Designing a minibinder against LSm1

The starting design is a 64-residue minibinder with two helices and a short strand, set against the U6 snRNA-associated Sm-like protein LSm1 of Caulochytrium protostelioides. All structures here are computed, so every effect on binding is a prediction rather than a measurement.

Target sequence: MPSTMDAFIPGSAPILEYIDNRIMVAVRGNTYLYGTLRSYDQYGNIVLQDTVERVYYRQSYAEAARGLFLVRGQVISSMGRVDPQREHDTHARLQCRAFADVEADADAERQALSDYAQNKPCAV

Starting design: LREKLRGMTYEDLIKLVKKILKENGIDPPVYYAPDDDDPDDIERFFPLIIKVIKKMKKEKKLRQ

Modelled complex:
């Protein structure tokens, strides 16, 4: 989601500006969580309410309604507000697919790249 | 009691969180986003959940 990446500002924005607002949280593994920030601590751990999980892969995306989401600070890559117009435009040019299918495709590609990058393909 | 918390997985945390929420009249699905389990980090979510419960109860009261 370009708007999520564009919302990340060099230098930290105070998390107090996000409390009780809808935000997008980028998590390791190409996963995005869109939810209401309800609480946080000094370690960067957060709790999101009414959370939708999104995954993107090539020209497709998927989303799944979740709920209350406990997120470790260590897995958070970035967070920020989402521009509704940019979100709409981005999703209009992508194919919405079943969440399990998009997640599986993304995981398979990540696994294949990881195996290759370790210079130890399936032969070893 | 704390010894029990030290051995918890995130799945165990989710069960306990759902129990606490249900005891407060709140029953949403609960999820977590970890790459691994870290027993030293799990208990940090309890104060966060208490804050969420307070906010949810406050919102429900204002809507009434």
């Amino acid at each position: 989601m370009p708007s999520t990446m564009d919302a990340f500002i060099p230098g930290s924005a105070p998390i107090l500006e996000y409390i009780d607002n809808r935000i997008m949280v980028a998590v390791r593994g190409n996963t995005y969580l869109y939810g209401t920030l309800r609480s946080y601590d000094q370690y960067g751990n957060i709790v999101l309410q009414d959370t939708v999980e999104r995954v993107y892969y090539r020209q497709s995306y998927a989303e799944a309604a979740r709920g209350l989401f406990l997120v470790r600070g260590q897995v958070i890559s970035s967070m920020g507000r989402v521009d509704p117009q940019r979100e709409h435009d981005t999703h209009a040019r992508l194919q919405c697919r079943a969440f399990a299918d998009v997640e599986a495709d993304a995981d398979a590609e990540r696994q294949a790249l990881s195996d290759y990058a370790q210079n130890k393909p399936c032969a070893v | 009691l704390r010894e029990k918390l030290r051995g918890m997985t995130y799945e165990d945390l989710i069960k306990l969180v759902k129990k606490i929420l249900k005891e407060n009249g709140i029953d949403p699905p609960v999820y977590y986003a970890p790459d691994d389990d870290d027993p030293d980090d799990i208990e940090r979510f309890f104060p966060l959940i208490i804050k969420v419960i307070k906010k949810m109860k406050k919102e429900k009261k204002l809507r009434q």

The binder's strand runs alongside the target's, with backbone hydrogen bonds from binder Pro29, Tyr31 and Ala33 to target Leu68 and Leu70. Its second helix lays Phe45, Leu48, Ile49 and Val52 across the target's sheet, around Val47 and Leu70. Farther along, binder Lys55 and Glu59 form salt bridges with target Asp20 and Arg38, respectively, while the loop between strand and helix brings aspartates to target Arg72.

1. Y32D replaces a strand tyrosine that packs against target Leu70. In this binder, the replacement is predicted to reduce binding sharply. The aspartate only grazes target Phe69 and Leu70, and binder Leu13 loses its contact with Leu70. A carboxylate is costly to shield from water, which probably makes it a poor neighbor for this nonpolar patch.

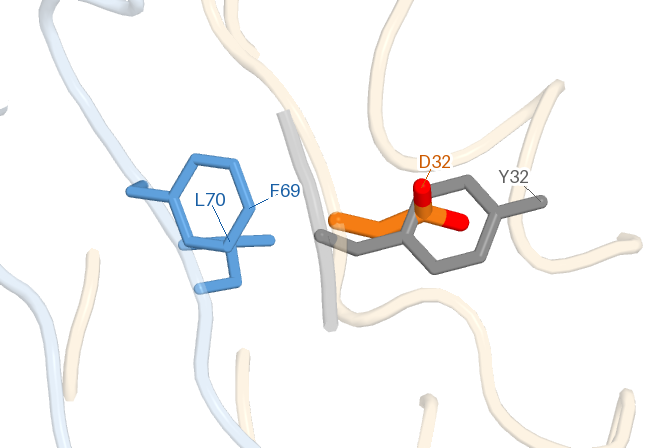
Y32D beside target Phe69 and Leu70, with the old side chain gray, the new one orange and target residues blue. Throughout, dashed lines are the polar contacts of just the one model drawn; a bond that most other predictions lack is treated as absent in the text.

2. P29M changes the proline just before the binder's strand, whose backbone bonds to target Leu68. With methionine, the binder likely ranks below the best design so far. The hydrogen bond survives, so the contacts offer little explanation. Proline restricts backbone rotation and may help hold the strand's entrance in shape.

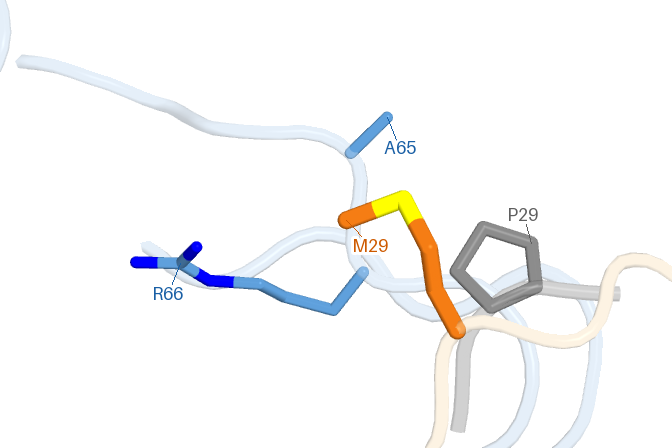
P29M near target Ala65 and Arg66.

3. R44I and I49L alter the second helix, where binder Arg44 rests on target Tyr43 and binder Ile49 on target Val47 and Leu70. Introduced together, they give a predicted affinity that is about the same, and neither is kept. Leucine makes the same contacts as the isoleucine it replaces, while the new Ile44 meets target Arg72. Both positions may be tolerant, although opposing effects could cancel.

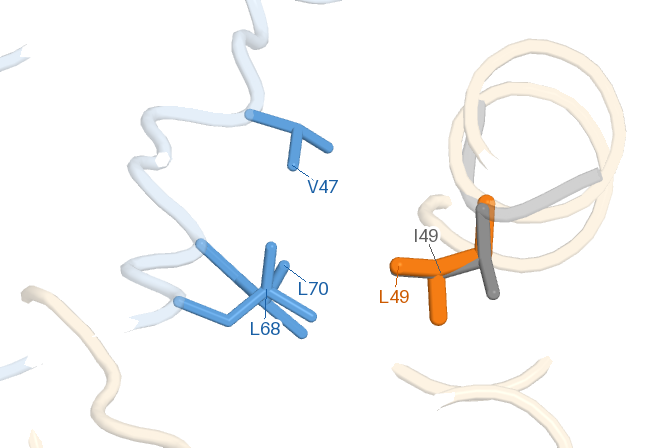
I49L with target Val47, Leu68 and Leu70.

4. Y31K replaces a strand tyrosine that lies against target Arg66 and Phe69 and bonds through its backbone to target Leu68 and Leu70. This replacement is expected to reduce binding. Lysine preserves those contacts but puts a positive charge close to Arg66. Repulsion and the loss of a flat ring are both plausible costs.

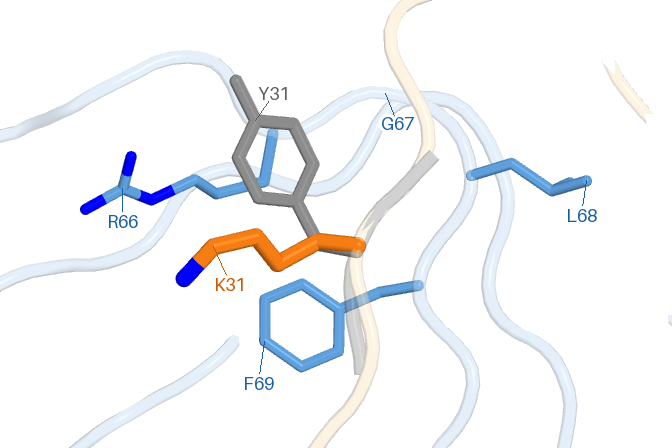
Y31K with target Arg66, Gly67, Leu68 and Phe69.

5. E59R reverses the charge of the binder glutamate that pairs with target Arg38. The mutant likely ranks below the best design so far. Two arginines now sit close together, with no other contacts changing, so the likely cause is an attraction turned into a repulsion.

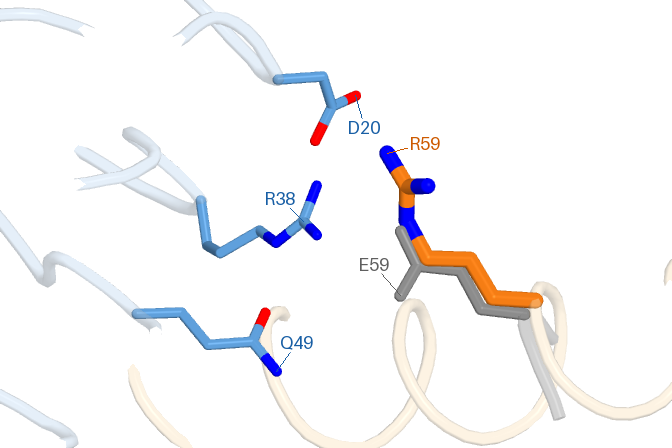
E59R with target Asp20, Arg38 and Gln49.

6. D36S replaces one of the binder's loop aspartates that form salt bridges with target Arg72. It gives a predicted affinity that is lower. Serine still hydrogen-bonds to the arginine, but without a charge, and binder Leu13 slips off target Leu70. Either change could contribute, though the salt bridge also disappears in mutant 3 with no net penalty.

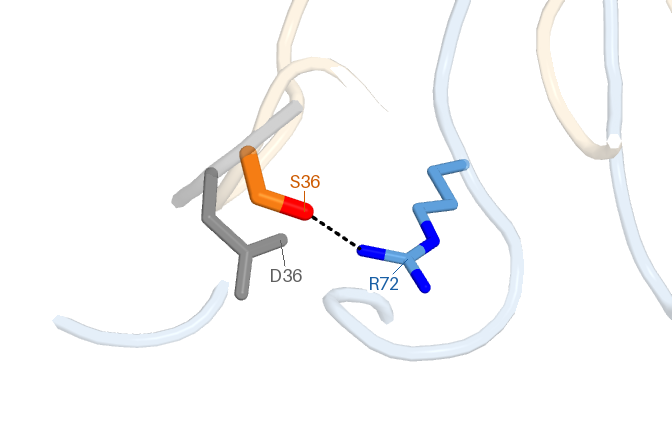
D36S beside target Arg72.

7. L48V and E59I come as a pair. Binder Leu48 packs against target Ser39, Tyr40, Asp41, Asn45 and Val47 and bonds through its backbone to Ser39, while binder Glu59 pairs with target Arg38. The pair is predicted to reduce binding greatly. The shorter valine no longer reaches Asn45, and isoleucine cannot make the salt bridge. Both losses may matter, but their shares cannot be separated.

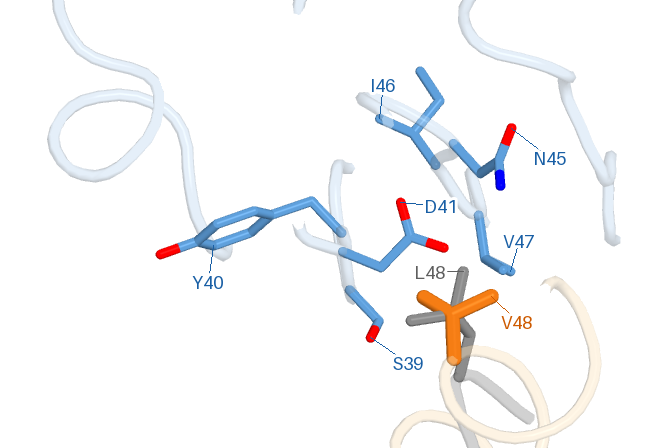
L48V with target Ser39, Tyr40, Asp41, Asn45, Ile46 and Val47.

8. Y32V and D40K change binder Tyr32, which packs on target Leu70, and binder Asp40, a loop residue with no lasting target contact. With both, the binder likely ranks above the best design so far, and they are carried forward. Val32 stays against Leu70, and Lys40 makes a backbone hydrogen bond to target Arg72, while binder Asp36, Asp38 and Asp41 all lose their salt bridges to that arginine. Valine is nonpolar and favors strands, which may help, but neither replacement can take the credit alone.

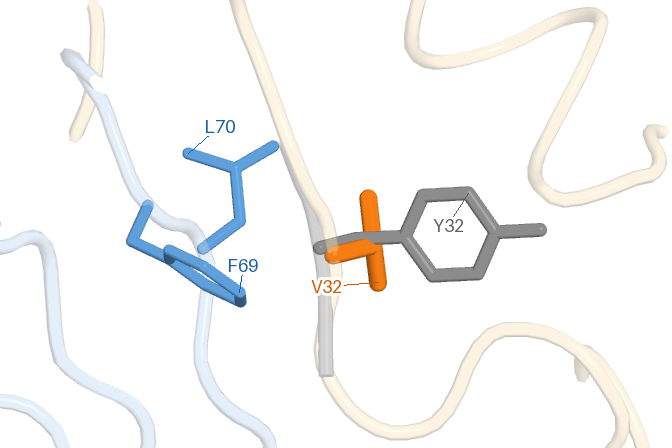
Y32V with target Phe69 and Leu70.

9. L13N and V17E alter the first helix, where binder Leu13 packs on target Leu70 and binder Val17 just brushes it. Together they give a computed affinity that is severely compromised. Asn13 makes no steady contact, Glu17 remains marginal, and binder Pro29 loses its backbone bond to target Leu68. Polar groups here may disturb the nonpolar packing that supports the binder's strand.

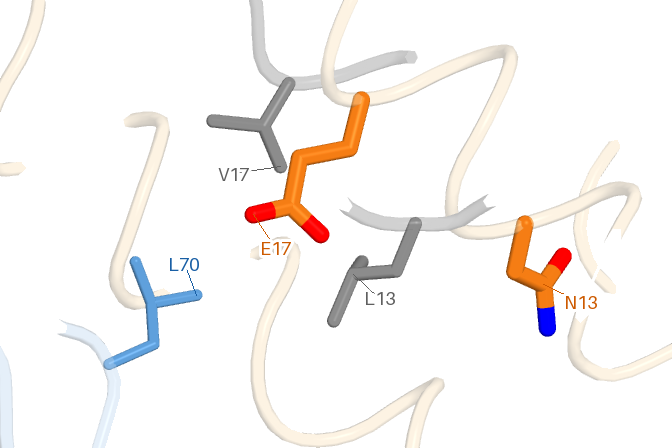
V17E and L13N near target Leu70.

10. R44M and K55E replace binder Arg44, which rests on target Tyr43, and binder Lys55, which pairs with target Asp20 and bonds to the backbone of target Arg38. In this binder, they are predicted to reduce binding. Methionine keeps the Tyr43 contact, but Glu55 has no steady partner. Glutamate cannot supply lysine's positive charge or hydrogen bond donor, making K55E the likelier cause, though it is not tested alone.

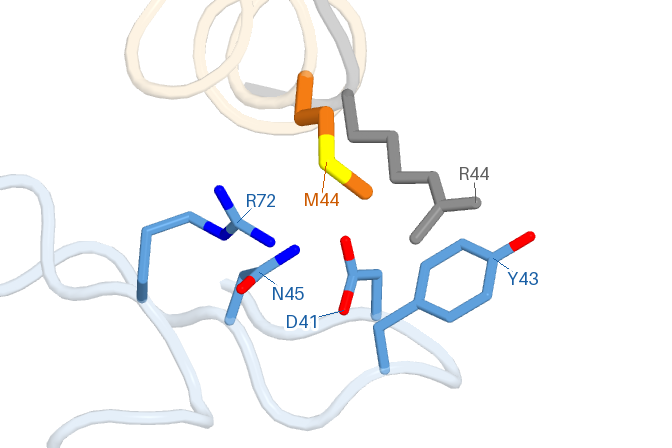
R44M with target Asp41, Tyr43, Asn45 and Arg72.

11. L48W exchanges the binder leucine that now touches target Ser39 through Asp41 and Asn45 through Val47. The mutant likely ranks far below the best design so far. Tryptophan packs only against Ser39 and Asp41, the backbone bond to Ser39 goes, and neighboring helix residues lose contacts too. The large ring seems unable to settle where leucine fits.

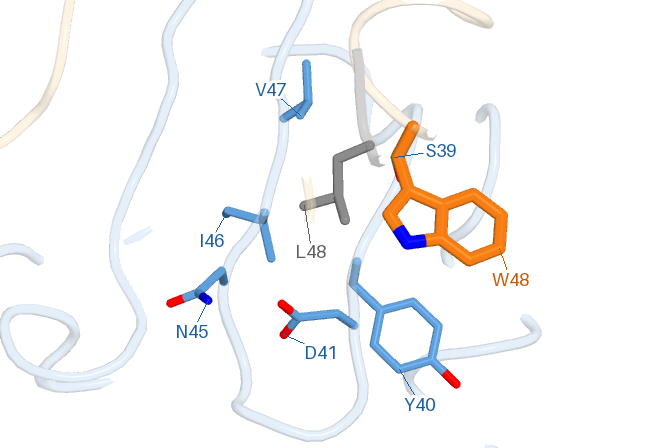
L48W with target Ser39, Tyr40, Asp41, Asn45, Ile46 and Val47.

12. V30L replaces a strand valine that packs on target Leu70. It gives a predicted affinity that is much lower. Leucine touches target Leu68 as well as Leu70, but binder Leu13 loses Leu70, and binder Arg44 leaves target Tyr43 and lies near the like charge of target Arg72. Valine's compact shape may be needed to seat the surrounding structure, so an added contact is no guarantee of a better fit.

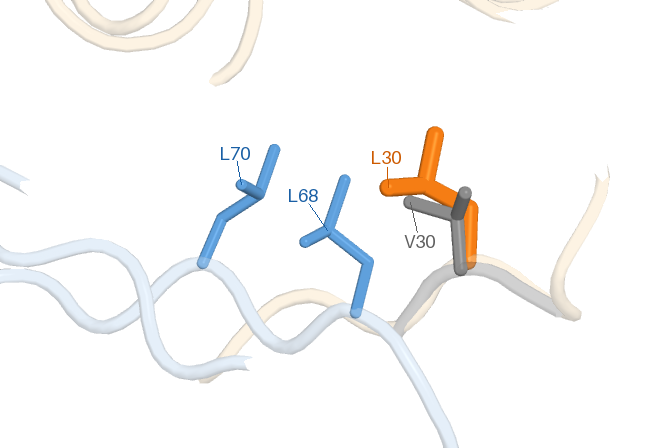
V30L with target Leu68 and Leu70.

13. F45R replaces the binder phenylalanine that sits among target Asn45, Leu70, Val71 and Arg72. This replacement is predicted to reduce binding drastically. The mutant's position on the target is too uncertain for its contacts to be read. Presumably arginine is a poor substitute for a ring covering nonpolar surface, especially with another arginine nearby.

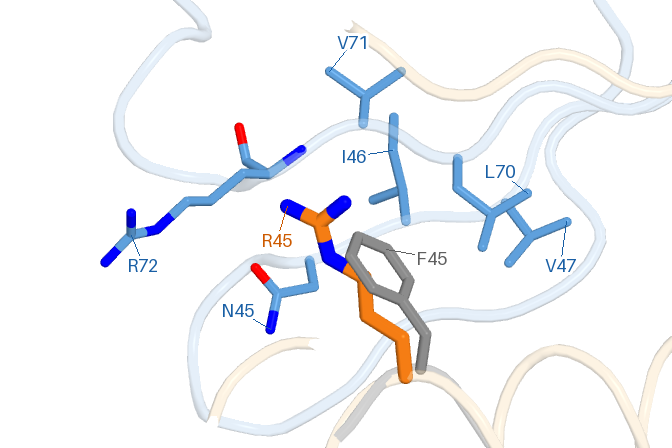
F45R with target Asn45, Ile46, Val47, Leu70, Val71 and Arg72.

14. L21I and L48M change binder Leu21, which grazes target Leu68, and binder Leu48, nestled between the target's Ser39 and Asn45 stretches. With both, the binder likely ranks far below the best design so far. Ile21 remains marginal, and methionine keeps leucine's packing partners but loses the backbone bond to Ser39. Binder Lys55 also loses its bond to the backbone of target Arg38. The flexible methionine may seat the helix less well, although L21I could also harm the binder's fold.

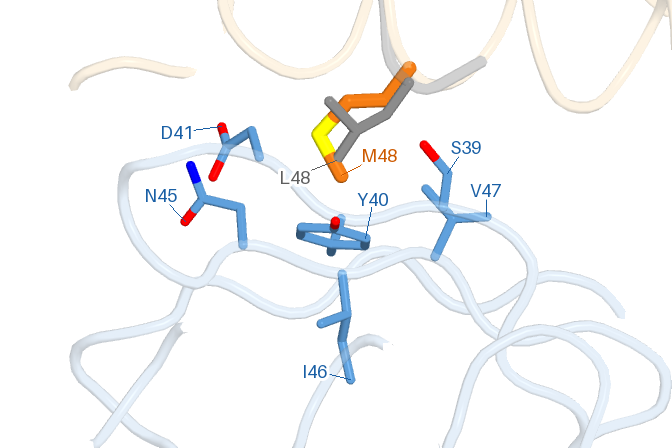
L48M with target Ser39, Tyr40, Asp41, Asn45, Ile46 and Val47.

15. Y31H returns to the binder tyrosine lying against target Arg66 and Phe69. Introduced into the binder, it gives a predicted affinity that is improved, and it is carried forward. Histidine preserves the packing and strand pairing and adds a hydrogen bond to the backbone of Arg66. A mostly uncharged ring with a suitably placed nitrogen plausibly offers what neither tyrosine nor lysine does.

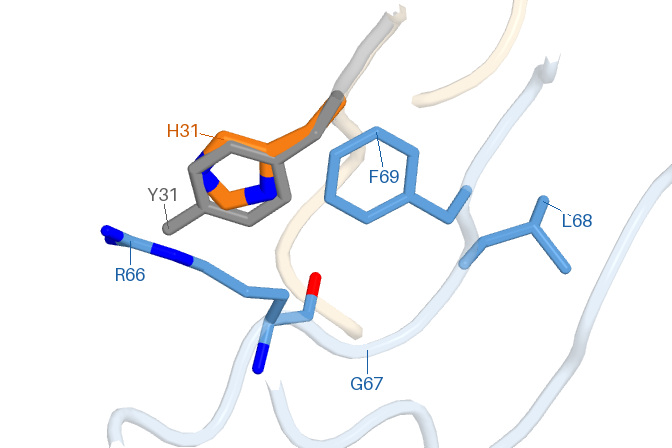
Y31H with target Arg66, Gly67, Leu68 and Phe69.

16. K18R and P29E replace binder Lys18, which has no steady target contact, and binder Pro29, which now packs on target Arg66 and bonds to target Leu68. The pair is expected to reduce binding. Arg18 stays clear of the target and Glu29 keeps proline's contacts, but binder His31 loses its bond to Arg66. As with P29M, losing proline's rigidity may be responsible, though K18R cannot be excluded.

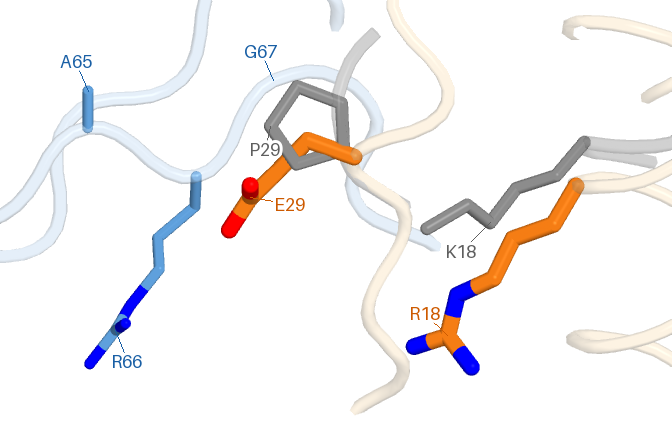
P29E and K18R, with target Ala65, Arg66 and Gly67.

17. H31W replaces the binder histidine that packs on target Arg66 and Phe69 and bonds to the Arg66 backbone. The mutant likely ranks alongside the best design so far, and histidine stays. Tryptophan reproduces these contacts and the strand pairing. Both rings carry an NH group, suggesting that this donor matters more than ring size.

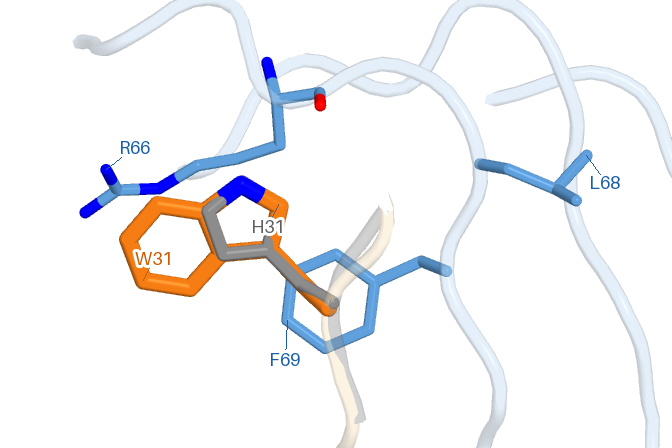
H31W with target Arg66, Leu68 and Phe69.

18. E3D and P34G change binder Glu3, which has no lasting target contact, and binder Pro34, which packs on target Arg72 and Val75. They are predicted to leave binding about the same and are not kept. Asp3 remains out of contact and Gly34 hardly reaches either partner, while binder Ala33 gains a contact with target Val71. The proline's packing may be dispensable, or offset by such adjustments.

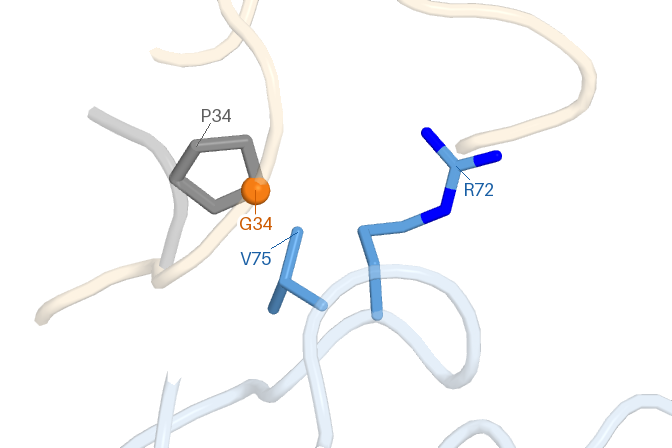
P34G with target Arg72 and Val75.

19. Y10R and V30A replace binder Tyr10, which now rests on target Arg72, and binder Val30, now against target Leu68. Together they give a predicted affinity that is greatly compromised. Neither new residue holds a target contact, and the backbone bonds from binder Pro29 to Leu68 and binder His31 to target Leu70 are lost. Alanine may be too small to support the strand, and Arg10 may be repelled by Arg72; the effects are not separated.

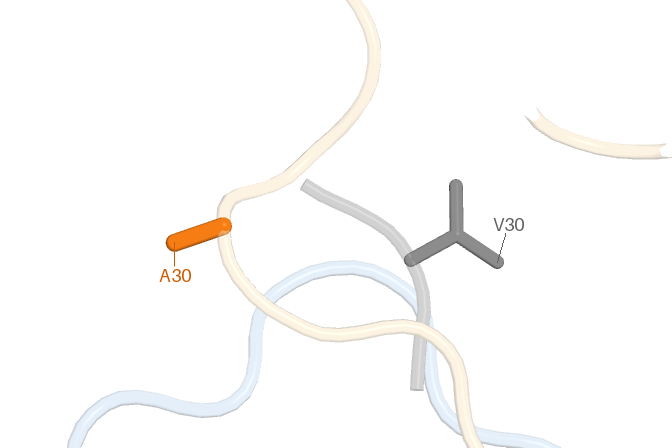
V30A, with the old binder laid onto the new pose and no target residue close enough to be drawn.

The best design overall is mutant 15, which carries Y31H, Y32V and D40K and is predicted to bind better than the start, with a confidently modeled interface.

Final design: LREKLRGMTYEDLIKLVKKILKENGIDPPVHVAPDDDDPKDIERFFPLIIKVIKKMKKEKKLRQ

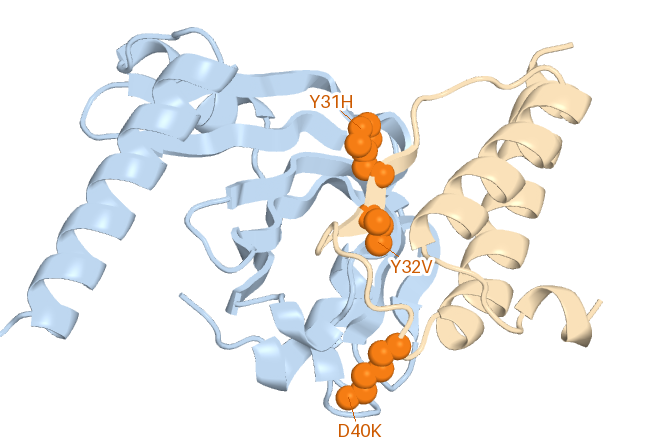
The final complex, with the target pale blue, the binder pale orange and side chains that differ from the start as orange spheres.

Against this target, the predictions favor a binder strand paired with target Leu68 through Arg72, entered through proline at binder position 29 and compact valine at 30. Binder position 31 does best with a ring that can hydrogen-bond to the backbone of target Arg66, either histidine or tryptophan. Binder positions 13 and 32 appear to need nonpolar side chains against target Leu70, with valine at 32 favored in combination with Lys40 in the binder's loop.

On the binder's second helix, the predictions favor Phe45 over the target's Leu70 and Val71, and Leu48 fitted between target Ser39 and Val47. Binder Glu59 complements target Arg38, and binder Lys55 probably does the same for target Asp20. Binder positions 34, 44 and 49 seem more forgiving, and salt bridges to target Arg72 are not essential. The changes to avoid are charges in the nonpolar center, positive side chains facing target Arg38 or Arg66, and departures from the size and shape of binder Val30 and Leu48.